The surface that this binder covers on intestinal fatty acid-binding protein consists mainly of a short helix and the loops beside it. Exposed methionine, isoleucine and leucine side chains sit among lysines, an arginine and a histidine, and a neighbouring loop adds a threonine and a phenylalanine. The binder is a three-helix miniprotein of 84 residues.

Target sequence: MAFDGNWKVDRSENYEKFMEQMGINIMKRKLGAHDNLKITIQQEGNKFTVKESSTFRNVEIIFMLGVNFEYSLADGTELSGTWNLEGNKLVGKFNRKDNGKELKAFREIVGDELIQTYIYEGVEAKRIFKRV

Starting binder: QLLRPDIPQFDADDPNATPEEAYEFMEILADAGPEALNSNEAMVQVLEGQLGLLERNQSKAKDKRKLEVLKATLRDMIAIVKAQ

Computed backbone of the complex, before any changes:
């Protein structure tokens, strides 16, 4: 499947500003900026198994396309929402449990890179991954 | 008193202090946030203490990846706080 593989963050764009907009404190933002994030994606039909591995956090997420699930961000922010496949793009629509505000996420393969985009309250950030 | 009273005390100058103990303390501080420090001067002192501990004990660190990431993070934070 197109997203399957082991992906390591190569670079980020506007990520600290996004974390600041999310209300993440400066200590967590700096740890997050240096997190050396790796994700492993395995898709089986509508089921995705995503392992997130960073310096201080390891988590496994299993979700079905279109099925609501809950997820905690590295800073502890609790989300509820769905991933869907729209063409060749994963489209994530989530709401924060603490204030109800929407966080949008996208995953897309562009060339040999996985582009993960976040949009929150008018702030857009990207994390660009390469296969490892 | 560098820290709020509810934050566990940690002596970075203790000759028996380990990198692994510093990792745990830094997670506690990150969860508590910058308000855990009583001033910018207190923050710099605490962060410099952690960095010094890691540098003095880098050969003893069991997780070299955490060591390098935390040293980089501490240097970045110290520079920002001192610039304010």

Every structure here is a model, and every verdict on binding comes from a predicted score for the interface, not from a measurement.

At the outset, the binder's third helix runs across target K30, L31, H34, T55 and F56, while the end of its first helix and the following loop meet target N25, I26 and K28. Each design makes one or more swaps in the current lead, meaning the best binder so far, and is compared with it.

The first design combines L37Y, in a loop, with R65N, K66H and A72Q in the third helix. K66 rests against target T55 and F56, while the other three only graze the target. The result is inferior by the score. H66 keeps target T55 but loses F56, and N65 has no lasting contact. Poorer coverage by residue 66 may contribute, though no single swap can be blamed.

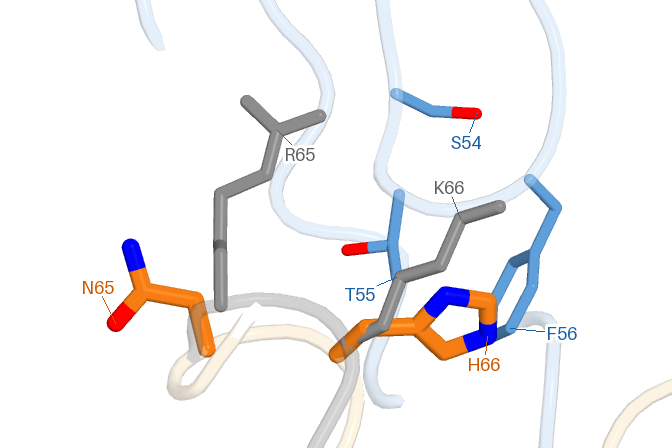
K66H and R65N beside target S54, T55 and F56, with old side chains gray, new ones orange and target residues blue. Dashes in these pictures mark polar contacts in a single prediction; the text goes by what most predictions agree on, which may be fewer bonds.

D76H replaces a third-helix aspartate that forms a salt bridge with target K30 and a hydrogen bond with target H34. A much weaker binder is expected. The histidine still lies against the lysine but makes neither polar link, and its ring is probably too bulky to settle well between these partners.

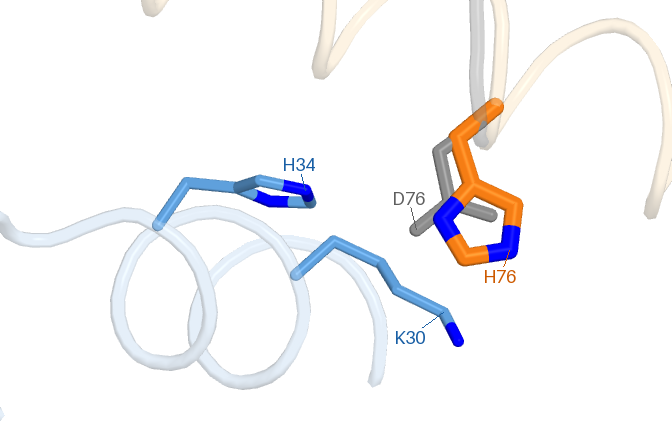
D76H with target K30 and H34.

D31P, G33L, A72R and M77S come together. In the first helix, D31 pairs with target K28; in the third, M77 lies against target M27 and K30. Binder G33 and A72 make only glancing contacts. By the score this design is far inferior, and it cannot be placed reliably on the target. Proline removes a charge and may distort the helix, one of several possible causes.

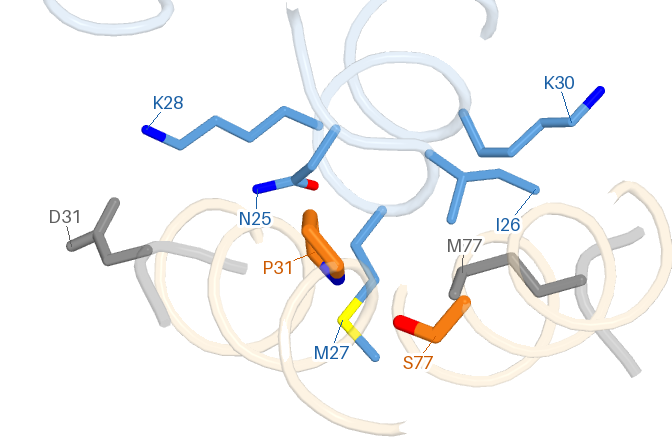
M77S and D31P, laid onto the earlier pose, near target N25, I26, M27, K28 and K30.

The pair D31A and K66R alters both the partner of target K28 and the lysine lying across target T55 and F56. It is expected to give a weaker binder. A31 cannot form the salt bridge, and R66 hydrogen-bonds to the backbone of target T55 but leaves F56. Binder R65 also ends up near the like charge of target K38. Together these costs seem to outweigh the new bond.

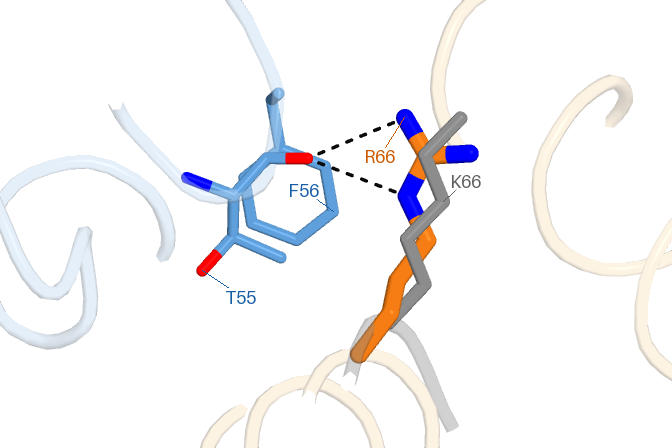
K66R next to target T55 and F56.

M43L changes a second-helix residue that touches target M27, and the accompanying K66N shortens the side chain over target T55 and F56. The score marks this design as greatly inferior. With no dependable model of the complex, lost reach at either site is only a plausible explanation.

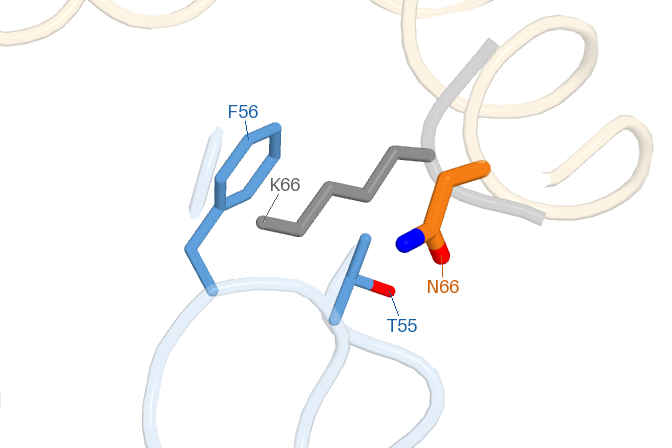
K66N, superimposed on the earlier pose, with target T55 and F56.

Another design reworks the third helix with R65H, K66L, V69L and T73E. The first three positions all lie near target T55, and binder T73 nestles among target K30, L31 and H34. Predicted binding is far weaker, and no trustworthy arrangement emerges. A glutamate may be hard to accommodate against the target's leucine, but its effect is not isolated.

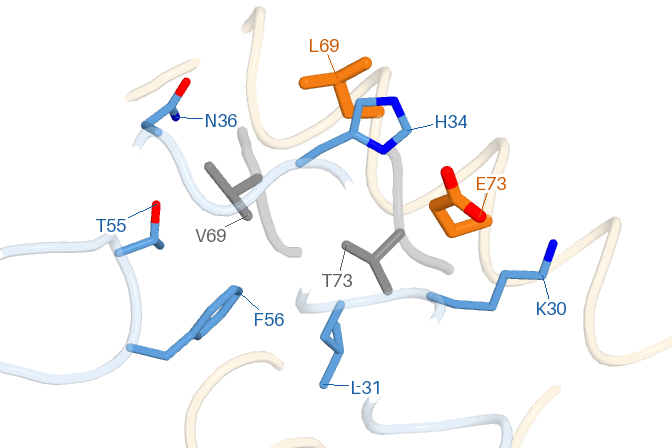
T73E and V69L among target K30, L31, H34, N36, T55 and F56.

K66F, made alone, puts an aromatic ring in place of the lysine that spans target T55 and F56. It proves far inferior by the score, leaving the binder's placement uncertain. Although a phenylalanine on the target might seem to invite another, this spot apparently suits a slender, flexible chain with a charged tip.

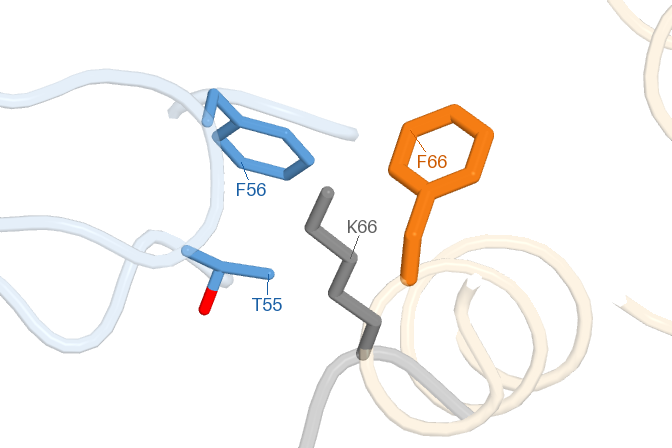
K66F alongside target T55 and F56.

G33I adds a branched side chain to a loop glycine that just brushes target N25 and M27. The expectation is a much weaker binder. No reliable contacts can be read, but glycine needs little room and permits unusual backbone angles, and the loop may depend on either property.

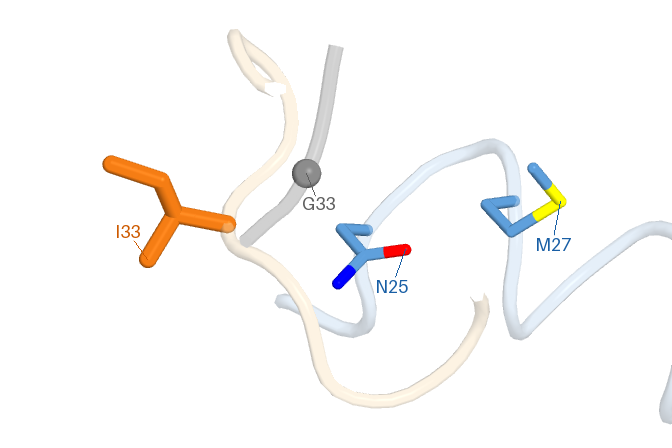
G33I near target N25 and M27.

R65E reverses the charge of a third-helix residue that skims target S54 and T55. This design is superior by the score and becomes the current lead. E65 hydrogen-bonds to target N36 and T55, and binder A72 now settles against target H34. The carboxylate probably helps by turning a loose contact into a specific one, and its charge suits a lysine-rich surface.

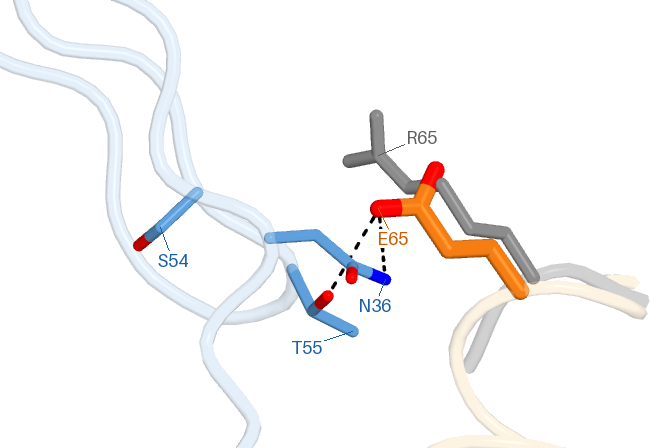
R65E with target N36, S54 and T55.

E27R and M77Q follow. Binder E27, in the first helix, lies against target F56 in the starting model, and M77 covers target M27 and K30. The pair is expected to bind far more weakly than the current lead, and the complex is poorly defined. Either added positive charge near a basic surface or an amide in a greasy contact could be responsible.

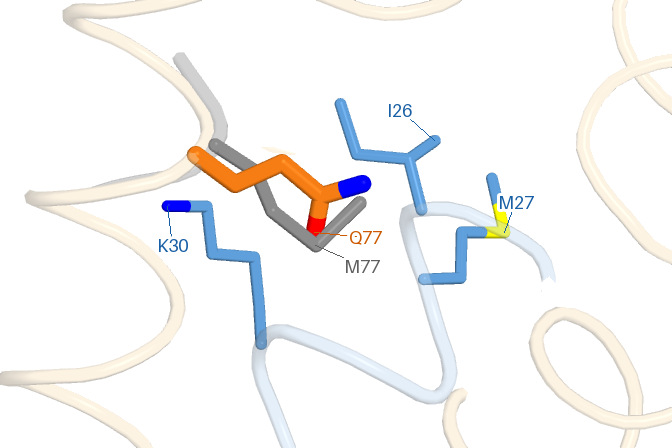
M77Q beside target I26, M27 and K30.

M77T and I80E change that same methionine and an isoleucine, one turn along, that touches target I26 and K30. A stronger binder is predicted, and both swaps are carried forward. T77 rests on target I26. E80 keeps the isoleucine's contacts and adds salt bridges to target R29 and K30, which likely outweigh its closeness to the negative target E16. The share owed to each swap is unknown.

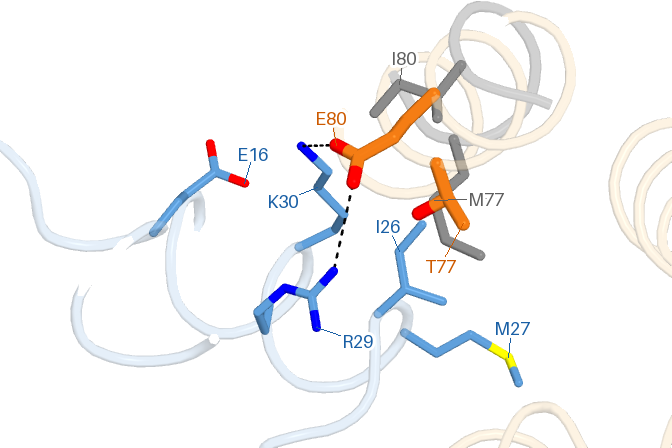
I80E and M77T amid target E16, I26, M27, R29 and K30.

D76K and E80L replace both acids that pair with target K30, one of which also reaches target R29. The design is inferior by a wide margin on the score and has no dependable placement. Removing these salt bridges while setting a lysine opposite basic residues plausibly turns attraction into repulsion.

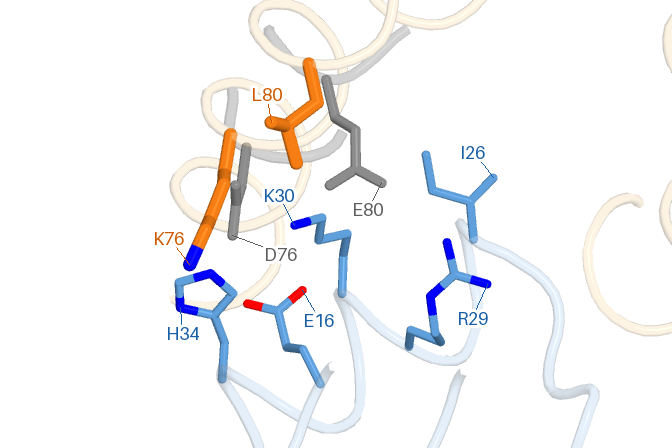
E80L and D76K, overlaid on the earlier pose, with target E16, I26, R29, K30 and H34.

D76S shortens the aspartate that bonds to target K30 and H34 and sits near target E16. The score is essentially unchanged, so the current lead keeps D76. Serine still touches and hydrogen-bonds to target K30, and it avoids the neighbouring like charge. A small polar group appears sufficient here, even without a salt bridge.

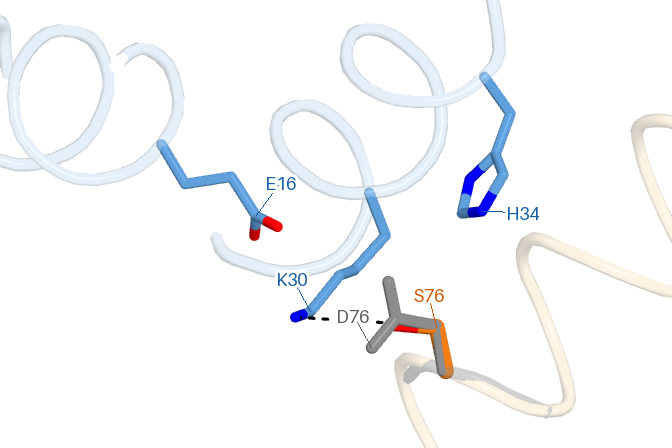
D76S with target E16, K30 and H34.

L29R alters a first-helix leucine that lightly touches target M27, while V69P replaces a third-helix valine seated on target H34 and T55. This design is expected to be a much weaker binder. It adopts a different pose, with R29 making no steady contact and P69 scarcely reaching target T55. Proline may disrupt the main binding helix, although the arginine could also contribute.

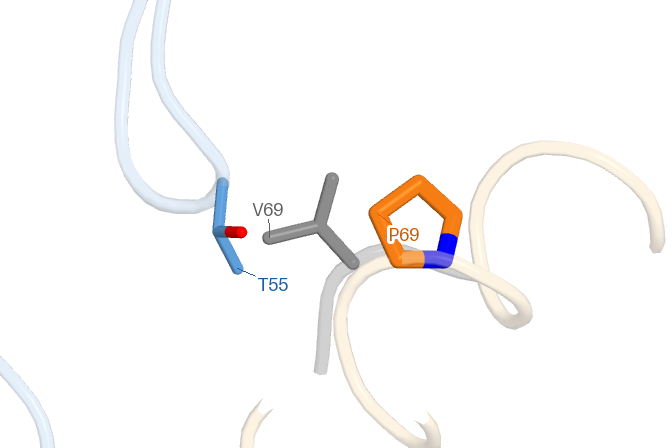
V69P and target T55, with the old binder laid onto the new pose.

L37F, G52S, L53F and T73V are made together. Loop residue L37 grazes target M27, T73 contacts target K30 and L31, and the two second-helix positions have no steady partner on the target. The combination is superior by the score, and all four swaps enter the current lead. F37 presses on target M27, joined by binder L29 and M43, while V73 touches target K30, L31 and H34. Better nonpolar packing is the likely gain, despite the loss of binder D76's salt bridge, but no swap can be credited alone.

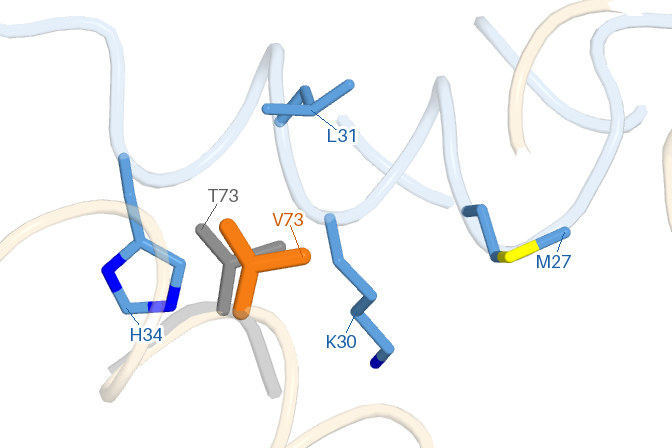
T73V among target M27, K30, L31 and H34.

G33A enlarges the glycine bordering target N25, and V73S puts a small polar residue where valine meets target K30, L31 and H34. Expected binding falls sharply. The binder shifts: S73 hydrogen-bonds to the backbone of target H34 and touches target T55, A33 has no stable contact, and E65 loses its bond to target N36. A strained loop, an underfilled contact or both could explain the slip.

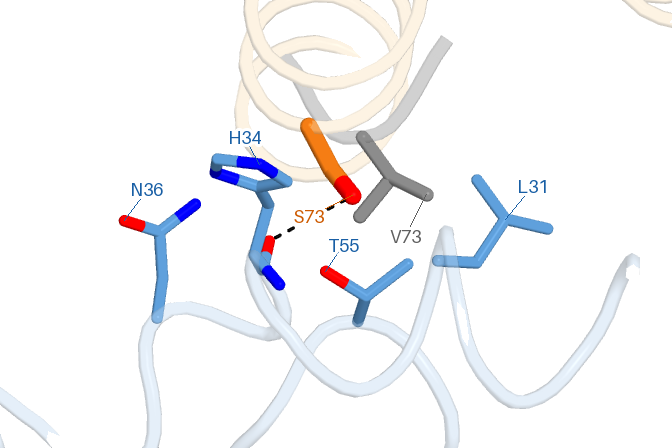
V73S with target L31, H34, N36 and T55, the old binder superimposed on the new pose.

Y23F changes a first-helix tyrosine with no regular target contact, and L70A trims a third-helix leucine lying on target F56. The design is about level by the score, and neither swap is kept. A70 loses contact and F23 only grazes target F56, but binder M26 and E27 now lean on that ring. Gains and losses across the interface seem to cancel.

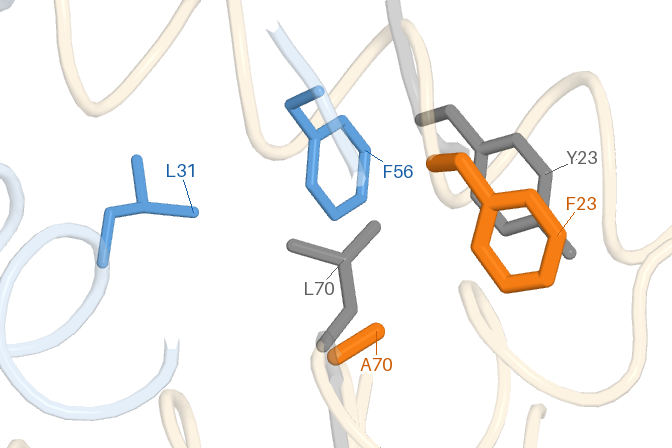
L70A and Y23F near target L31 and F56.

G49S adds a small side chain at a second-helix position that does not engage the target. Predicted binding stays much the same, and the current lead stands. The serine finds no steady partner either, which probably explains the indifference.

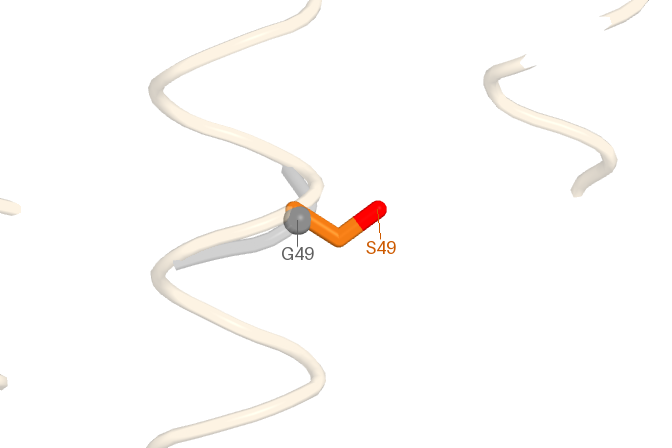
G49S, with no target residue close enough to be drawn.

The best design overall carries L37F, G52S, L53F, R65E, T73V, M77T and I80E. It is far superior to the starting binder by the score, and its interface is modelled with confidence.

Final binder: QLLRPDIPQFDADDPNATPEEAYEFMEILADAGPEAFNSNEAMVQVLEGQLSFLERNQSKAKDKEKLEVLKAVLRDTIAEVKAQ

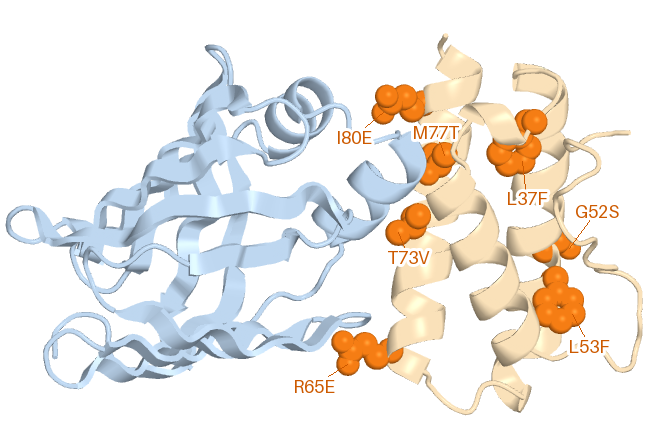
The whole final complex, with the target pale blue, the binder pale orange and side chains that differ from the start as orange spheres.

The predictions favor a binder whose third helix carries most of the interface, with a compact nonpolar centre flanked by acids. Valines at binder positions 69 and 73 together cover target L31, H34, T55 and F56. On one side, E65 hydrogen-bonds to target N36 and T55, and lysine remains the preferred residue at 66. On the other, T77 meets target I26 and E80 pairs with target R29 and K30, while position 76 is served by a small polar residue, either aspartate or serine. Elsewhere, hydrophobic side chains at binder positions 29, 37 and 43 gather around target M27, and D31 pairs with target K28.

The clearest things to avoid, each tested alone, are isoleucine in place of the binder's loop glycine at 33, phenylalanine at 66 and histidine at 76. Less directly, the combined designs argue against any other enlargement of that glycine, proline in the contacting helices, glutamate or serine at 73, and positive charge facing target R29 and K30.